# Mutations in an antibody Fv designed against BolA

Target, the DNA-binding transcriptional regulator BolA from Gammaproteobacteria (residues unprefixed): MVIQQSITEKLQAALSPQYLDVVNESHMHSVPANSETHFKLVIVTDAFNAKRKVARQQHVYQLLAEELAGPVHALAMHTYTPDEWQDRAAPAPDSPNCLGGSKKDQG

Starting Fv (heavy chain H: and light chain L:, each numbered sequentially): VH: QVQLVQSGAEVKKPGASVKVSCKAFGYISTLSVDHWVRQAPGQGLEWVGWIFMINGITNYAQKFQGRVTMTRDTSISTAYMELSRLRSDDTAVYYCARKLIHEHEFRLNIYWGQGTMVTVSS VL: DIQMTQSPSSVSASVGDRVTIACRASQSILNYLNWYQQRPGKAPQLLIYAASVLQSGVPSRFSGSGSGTDFTLTINSLQPEDFATYYCQQEFTSRLTFGGGTKLEIK

The predicted pose of the binder on its target:
């Protein structure tokens, strides 16, 4: 978990995330079981405020340029502000029009 | 069908500079790292440095620090390596090797240019 | 930087022979070791990545093993087209380094 820890430490230091998940997905691919070449990131941070997804991704790529130029072969990421993260986890509010939802017209 | 095409062979005098280009065809992602590797006649492979194509961040081998500059033009998927204050032991084939990084790729995606011969002679 | 020591520097062998090439790193590189084949006048071609994973299209007579500091490339049942120079290369760091190469000559 050497590369995973390095990525985690860099992202924690640079972004001070409220939530960070660094998932080694290498075992799902055609590489040896202990490889650290394929990662998925979930990053929740206020540092993404006022940034669109492309700008967030470019910032993360810059932070991890050394890993991308060396051991990492694939990187997927999901980036959120804390507000976006809360909205994603919140139950969908009941629709006012669905209060009379006696009719099943949603498929 | 990714293909890297490098600029043509160059003959230079000691003290001059050379700029080699490496243009990619057949991919649409800018998430890539362009490594430069050289090989003197009859010798092994020697890493020169890399440039991160998205933002232009570079890392150079210590031997070339201060003499090499790597740049890129993302609009044409092209990387450049410029080596200054040339000397005869810079005579080599210079290769670009581009590493493509995808979200769901399972293998190492690295592609090599055909090489550019740079000859430095008085 | 990580030094890669490759041995032997050359080997002569007959068609059908088994050839083994060794590569040693100056520090652990886990399994971040690639093997390249280079024919005269051509660019290097990736044979093996992650120490043991064959690149697409590489014949099964090629195999790689090792982790940490000691690695081997094995060619079972050597063929005439295997006349080439072989290089190991680490990507544990972004500052790539190559072994000195092994020239394989067919008797």
């Amino acid at each position: 978990m050497v590369i995973q820890q390095s990525i985690t430490e860099k992202l924690q230091a640079a972004l001070s995330p409220q939530y960070l998940d660094v998932v080694n997905e290498s075992h799902m691919h055609s590489v040896p079981a202990n490889s650290e070449t394929h990662f998925k990131l979930v990053i929740v941070t206020d540092a993404f405020n006022a940034k669109r997804k492309v700008a967030r991704q470019q910032h993360v790529y810059q932070l991890l340029a050394e890993e991308l130029a060396g051991p990492v072969h694939a990187l997927a990421m999901h980036t959120y502000t804390p507000d976006e993260w809360q909205d994603r986890a919140a139950p969908a509010p009941d629709s006012p029009n669905c209060l009379g939802g006696s009719k099943k017209d949603q498929g | 069908q990714v293909q890297l095409v490098q600029s043509g062979a160059e003959v230079k005098k000691p003290g001059a500079s050379v700029k080699v280009s490496c243009k990619a065809f057949g991919y649409i992602s800018t998430l890539s790292v362009d490594h430069w590797v050289r090989q003197a006649p009859g010798q092994g492979l020697e890493w020169v440095g890399w440039i991160f194509m998205i933002n232009g961040i570079t890392n150079y081998a210590q031997k070339f620090q201060g003499r090499v500059t790597m740049t890129r033009d993302t609009s044409i998927s092209t990387a450049y390596m410029e080596l200054s204050r040339l000397r005869s032991d810079d005579t080599a084939v210079y290769y670009c090797a581009r590493k493509l990084i995808h979200e769901h790729e399972f293998r190492l995606n690295i592609y090599w240019g055909q090489g550019t011969m740079v000859t430095v002679s008085s | 930087d990580i030094q890669m020591t490759q041995s032997p520097s050359s080997v002569s062998a007959s068609v059908g022979d088994r050839v083994t090439i060794a590569c040693r790193a100056s520090q652990s590189i886990l399994n971040y070791l690639n093997w390249y084949q280079q024919r005269p006048g051509k660019a290097p071609q990736l044979l093996i990545y992650a120490a043991s994973v064959l690149q697409s299209g590489v014949p099964s007579r090629f195999s790689g093993s090792g982790s940490g500091t000691d690695f081997t490339l094995t060619i079972n049942s050597l063929q005439p087209e295997d006349f080439a120079t072989y290089y190991c290369q680490q990507e544990f760091t972004s500052r790539l380094t190559f072994g000195g190469g092994t020239k394989l000559e067919i008797k």

All structures and binding outcomes described here are computed rather than measured.

## 1. H:Trp50His

H:Trp50His is predicted to be severely damaging relative to the starting design, which remains the reference. The indole in CDR-H2 covers Ala65, Glu66 and Ala69, whereas histidine reaches only Ala69. Hydrogen bonds from H:His35 to the Ala69 backbone and from H:Asn59 to Glu66 also disappear, suggesting that the large ring both buries this helix surface and helps position its neighbours.

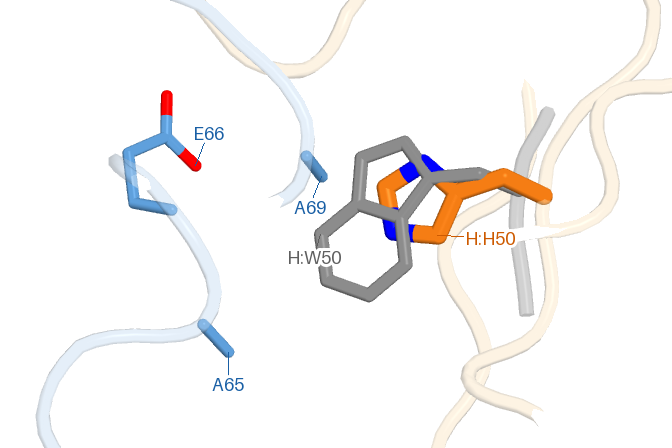
H:Trp50His, with the old side chain in gray, the new one in orange, and target residues Ala65, Glu66 and Ala69 in blue. In every panel, a dashed line is a polar contact in that particular model; a bond that most other predictions lack is treated as absent in the text.

## 2. H:Phe52Tyr

With H:Phe52Tyr, predicted affinity decreases, and the mutation is dropped. Phenylalanine lies against Tyr61, Ala65 and Leu68. Tyrosine hydrogen-bonds to the Tyr61 backbone but loses Leu68, while H:Trp50 loses Ala65 and L:Val53 gains Val31. The new bond may not repay the cost of burying a hydroxyl in this nonpolar patch.

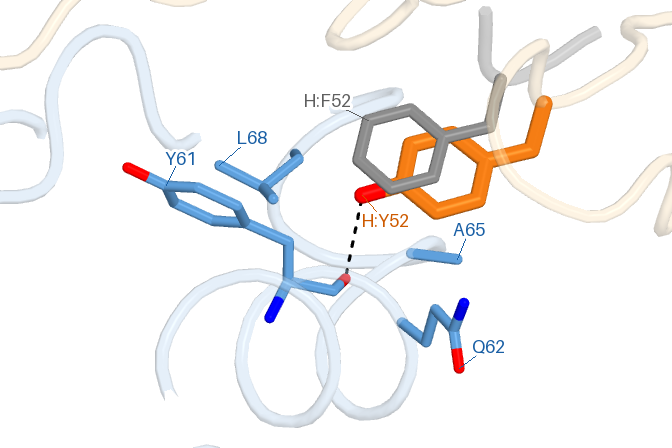
H:Phe52Tyr beside Tyr61, Gln62, Ala65 and Leu68.

## 3. H:Val33Ser + L:Phe92Tyr

The candidate carrying H:Val33Ser + L:Phe92Tyr ranks lower than the reference and is discarded. Both positions keep their partners: Ala69 for H:Ser33, and Val2 and Ile3 for L:Tyr92. Each mutation adds a hydroxyl near nonpolar side chains, a plausible penalty, but their effects cannot be separated.

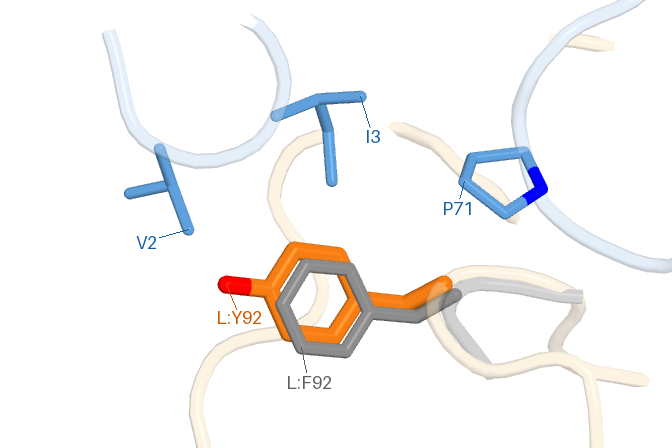
L:Phe92Tyr with Val2, Ile3 and Pro71.

## 4. H:His102Pro

H:His102Pro improves predicted binding, and this candidate becomes the reference. Proline preserves the main-chain hydrogen bond between CDR-H3 and the target strand at Leu75. Elsewhere, H:Leu31 gains Leu68, and L:Tyr32 loses its packing against Glu36. Because proline restricts backbone rotation, it may hold the loop in a shape suited to pairing with the strand.

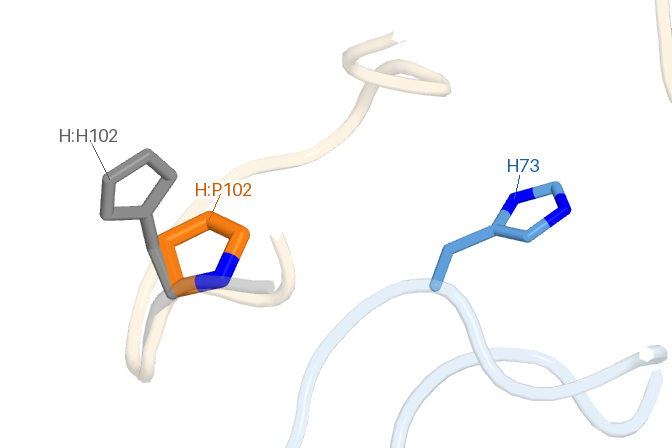
H:His102Pro near His73.

## 5. L:Glu91Asp

Predicted binding is essentially unchanged by L:Glu91Asp, so the reference stands. Glutamate hydrogen-bonds to His73, while the shorter aspartate only grazes Gly70, Pro71 and His73. That bond appears to add little net stability.

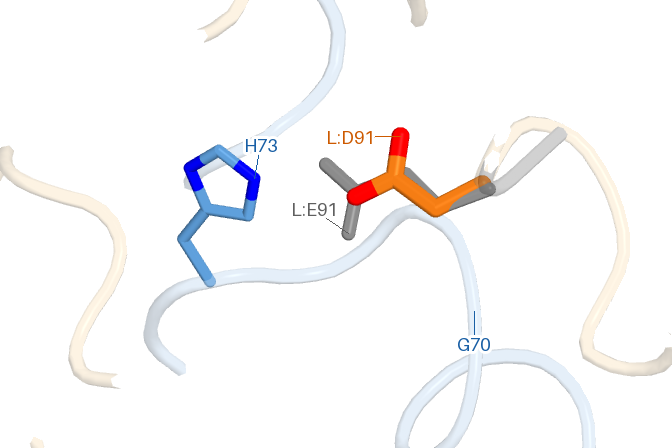
L:Glu91Asp alongside Gly70 and His73.

## 6. H:Arg107Leu

H:Arg107Leu is predicted to be tolerated, but brings no gain and is not retained. Neither side chain makes persistent contact with BolA, which probably explains why removing this CDR-H3 charge matters little.

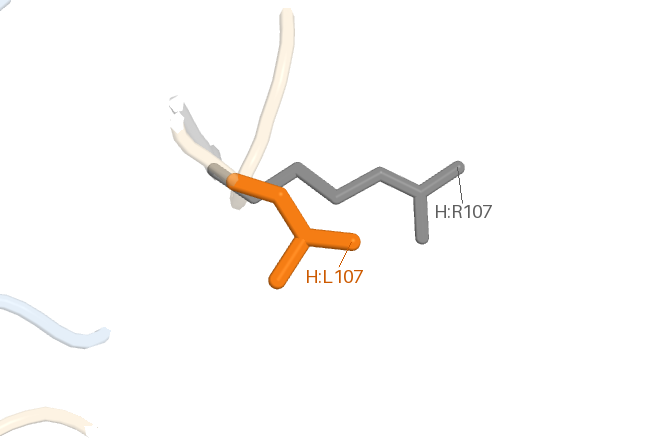
H:Arg107Leu, with no target residue near enough to be drawn.

## 7. H:Lys99Trp + L:Tyr49Thr

Predicted affinity decreases sharply with H:Lys99Trp + L:Tyr49Thr, and both mutations are rejected. Lysine donates hydrogen bonds to the backbone of Leu68, Gly70 and Val72, where a target helix ends in a loop. Tryptophan forfeits these and merely rests against Ala69 and Gly70. In the light-chain framework, threonine gives up the tyrosine's contact with His73.

The disturbance spreads: H:Leu31 loses Leu68, H:Glu103 loses Ala76, and H:Pro102 no longer bonds to Leu75. An ammonium group suits the exposed carbonyls at a helix end, making its removal a plausible cause, although neither mutation is tested alone.

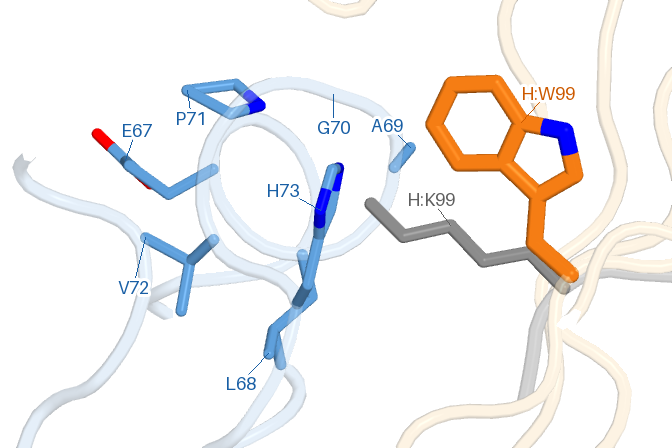
H:Lys99Trp and the target segment from Glu67 to His73.

## 8. H:Phe106Tyr

H:Phe106Tyr ranks about level with the reference and is not carried forward. Ring packing against His29 gives way to glancing contacts with His29, Ser30 and His38, suggesting that a close fit to this target loop is dispensable.

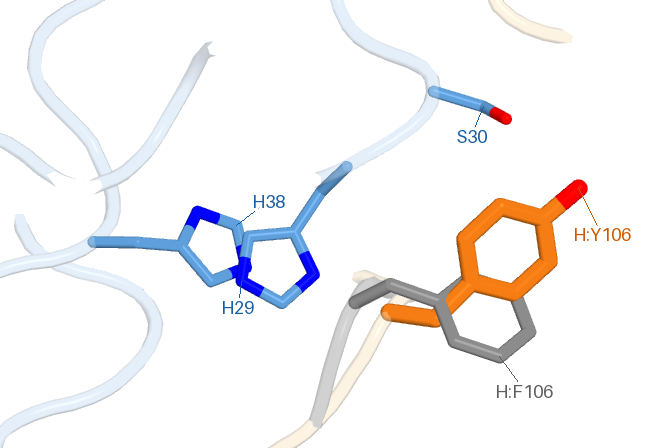
H:Phe106Tyr with His29, Ser30 and His38.

## 9. H:Asn59Ser

H:Asn59Ser leaves predicted affinity about the same, and asparagine stays. In the current reference it makes only marginal contact with Glu66, so little is lost when the shorter serine has no lasting partner.

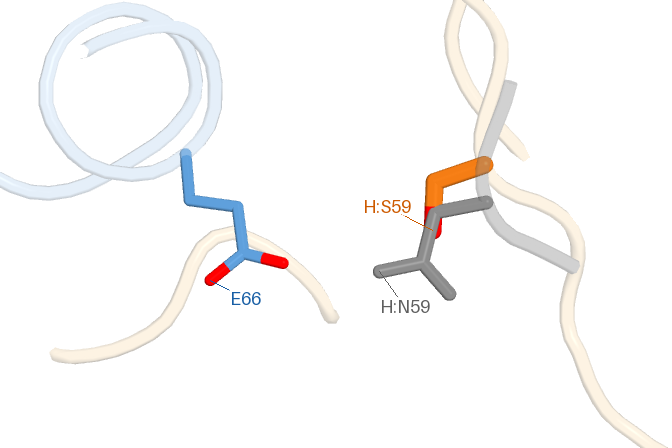
H:Asn59Ser near Glu66.

## 10. L:Phe92Leu

L:Phe92Leu is predicted to be tolerated, without displacing the reference. Phenylalanine sits against Val2, whereas leucine just brushes Ile3 and Pro71, and H:Trp50 loses Glu66. An aromatic ring does not seem essential beside the target's N terminus.

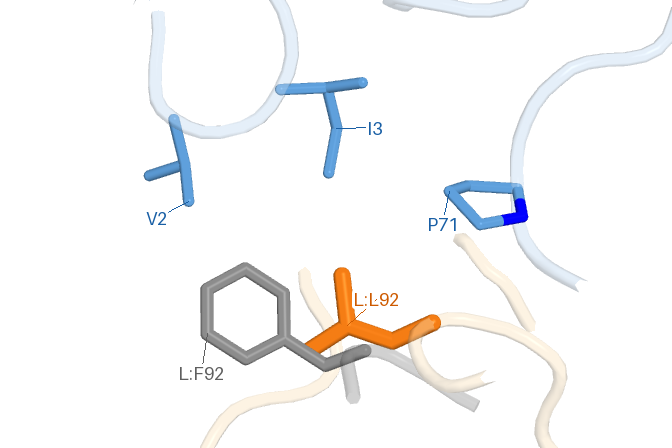
L:Phe92Leu beside Val2, Ile3 and Pro71.

## 11. H:Asn55Ser

After H:Asn55Ser, predicted binding is effectively unchanged, and the reference is kept. A faint contact with Gln62 vanishes, as does the packing of H:Ile54 against Tyr61. Neither small polar side chain engages the helix appreciably.

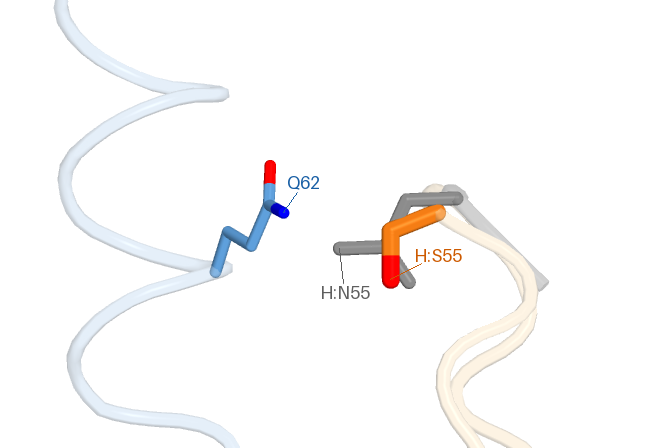
H:Asn55Ser near Gln62.

## 12. H:Glu103Met + L:Tyr32Trp

Together, H:Glu103Met + L:Tyr32Trp are predicted to be tolerated, and neither is adopted. Methionine contacts Ala76 as glutamate does. Tryptophan retains Ile3, Thr37 and Pro71, adds packing against Glu36, and shifts the hydrogen bond from the Glu36 backbone to that of Pro71. Nearby, L:Leu30 loses Val2. The mutations could be individually neutral or could offset each other.

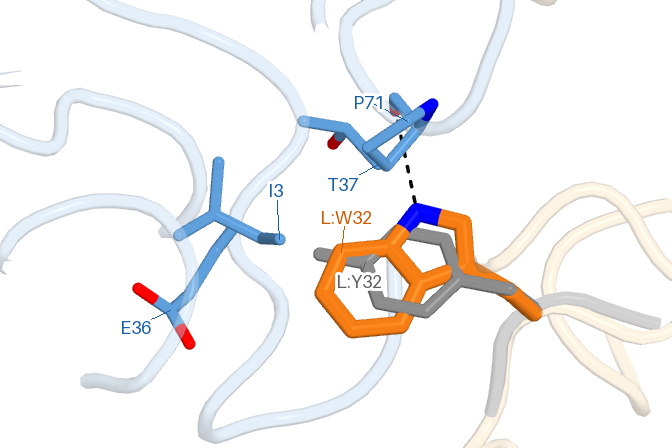
L:Tyr32Trp among Ile3, Glu36, Thr37 and Pro71.

## 13. H:Phe52Tyr

H:Phe52Tyr, now made in the reference containing H:Pro102, again ranks lower and is set aside. Tyrosine bonds to the Tyr61 backbone and this time keeps Leu68 as well as Tyr61 and Ala65, while H:Trp50 loses Glu66. Losing Leu68 therefore cannot explain both results. The hydroxyl and the disturbed H:Trp50 packing, common to both candidates, are likelier causes.

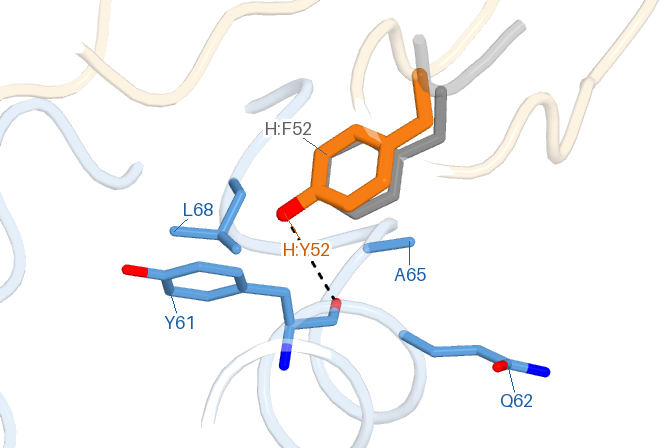
H:Phe52Tyr with Tyr61, Gln62, Ala65 and Leu68.

## 14. H:Glu103Tyr

Predicted binding is reduced by H:Glu103Tyr, so glutamate remains. Both side chains lie against Ala76 on the target strand, and the contacts do not account for the difference.

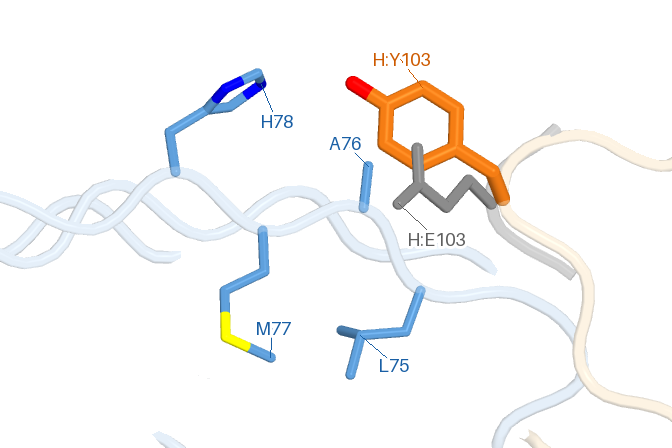
H:Glu103Tyr alongside Leu75, Ala76, Met77 and His78.

## 15. L:Val53Asn

The L:Val53Asn candidate ranks about equal to the reference and is not taken further. Valine meets Ser30 and Pro32, while asparagine only skims Ser30. L:Ala50 also loses Pro32, and L:Tyr32 regains packing against Glu36. These CDR-L2 contacts appear to contribute little.

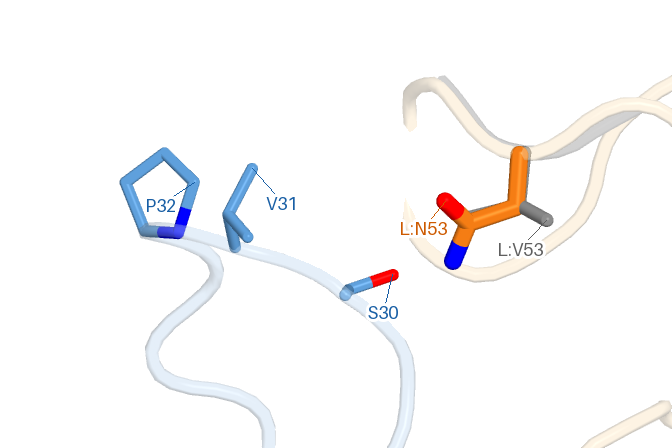
L:Val53Asn beside Ser30, Val31 and Pro32.

## 16. L:Tyr32His

With L:Tyr32His, predicted affinity increases, giving a new reference. Histidine keeps Pro71 but surrenders the tyrosine's contacts with Ile3 and Thr37 and its hydrogen bond to the Glu36 backbone. L:Ala50 loses Pro32 as well. These losses do not explain the gain, and size alone is an uncertain explanation because the larger tryptophan is tolerated in candidate 12.

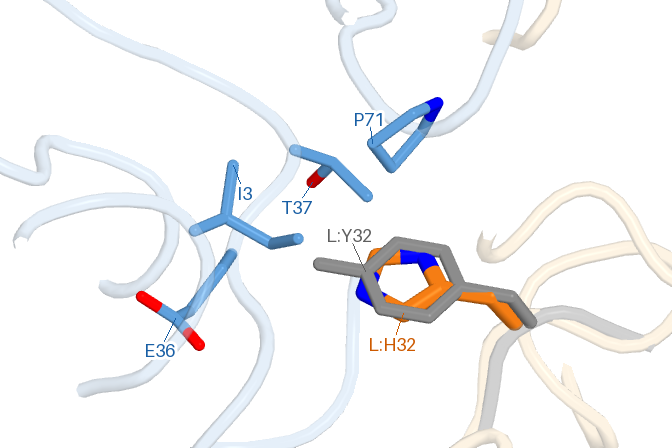
L:Tyr32His among Ile3, Glu36, Thr37 and Pro71.

## 17. H:Phe52Leu + H:Asn55Leu

H:Phe52Leu + H:Asn55Leu is predicted to be advantageous, and both mutations enter the reference. H:Leu52 retains Tyr61 and Ala65 but no longer reaches Leu68. Where asparagine scarcely meets Gln62, H:Leu55 spreads across Gln58, Tyr61 and Gln62, and neighbouring H:Ile57 gains Ala65. Broader nonpolar coverage of the helix probably underlies the gain, though neither mutation can be credited separately.

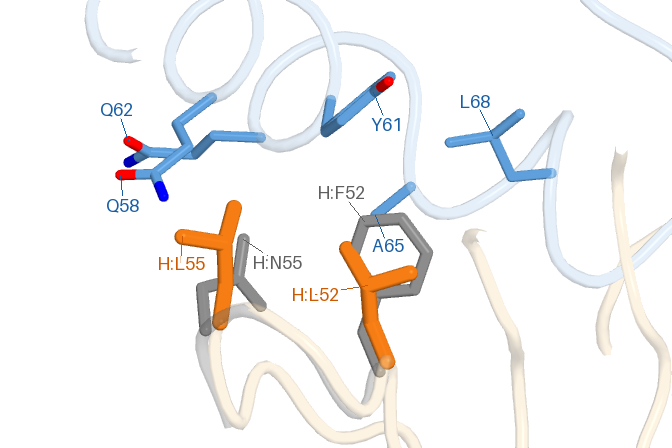
H:Phe52Leu + H:Asn55Leu with Gln58, Tyr61, Gln62, Ala65 and Leu68.

## 18. H:Leu108Ser

Predicted affinity hardly moves with H:Leu108Ser, and leucine is kept. Its packing against His73 dwindles to a light touch with serine, implying that bulk at this position is not required.

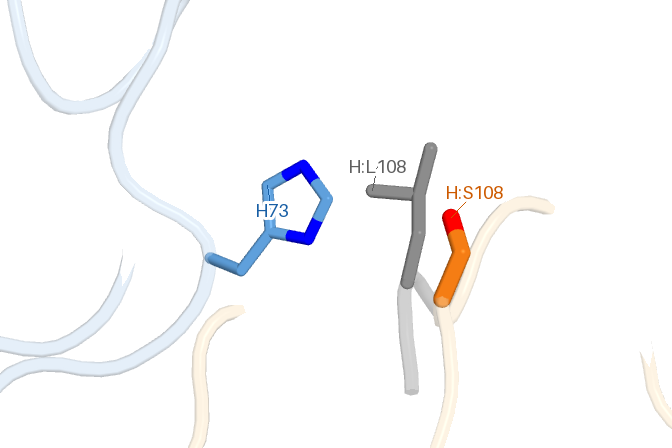
H:Leu108Ser near His73.

## Final design and target preferences

The best design is candidate 17, which carries H:Phe52Leu + H:Asn55Leu + H:His102Pro + L:Tyr32His. It ranks far higher than the starting Fv, and its interface is predicted with confidence.

Final sequence: VH: QVQLVQSGAEVKKPGASVKVSCKAFGYISTLSVDHWVRQAPGQGLEWVGWILMILGITNYAQKFQGRVTMTRDTSISTAYMELSRLRSDDTAVYYCARKLIPEHEFRLNIYWGQGTMVTVSS VL: DIQMTQSPSSVSASVGDRVTIACRASQSILNHLNWYQQRPGKAPQLLIYAASVLQSGVPSRFSGSGSGTDFTLTINSLQPEDFATYYCQQEFTSRLTFGGGTKLEIK

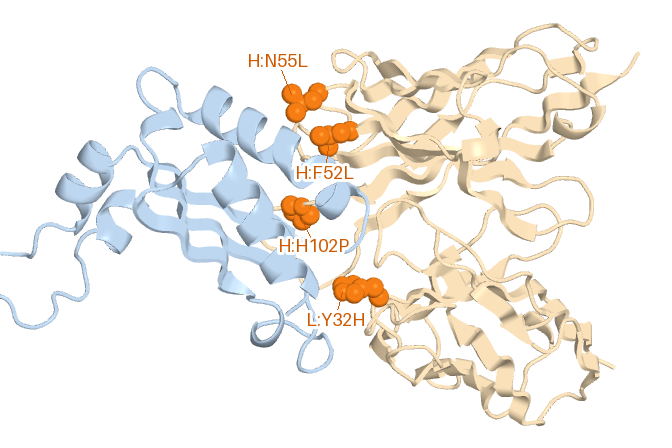
The final complex, with BolA in pale blue, the Fv in pale orange, and side chains that differ from the start as orange spheres.

The predictions favor a nonpolar CDR-H2 surface over the target helix from Gln58 to Ala69, with tryptophan at H:50 and leucines together at H:52 and H:55. In CDR-H3, they favor recognition of the target backbone: proline at H:102 pairs with Leu75, and lysine at H:99 probably anchors the helix end. At L:32, histidine against Pro71 is preferred, for reasons the contacts leave open. Positions H:59, H:106, H:107, H:108, L:53 and L:91 accept the substitutions tried, and L:92 accepts leucine.

The predictions disfavor shrinking H:Trp50 to histidine and placing tyrosine at H:52 or H:103. They also argue against the pairs H:Lys99Trp + L:Tyr49Thr and H:Val33Ser + L:Phe92Tyr. Along the helix, extending nonpolar coverage appears more rewarding than introducing a hydroxyl, even one that forms a new hydrogen bond.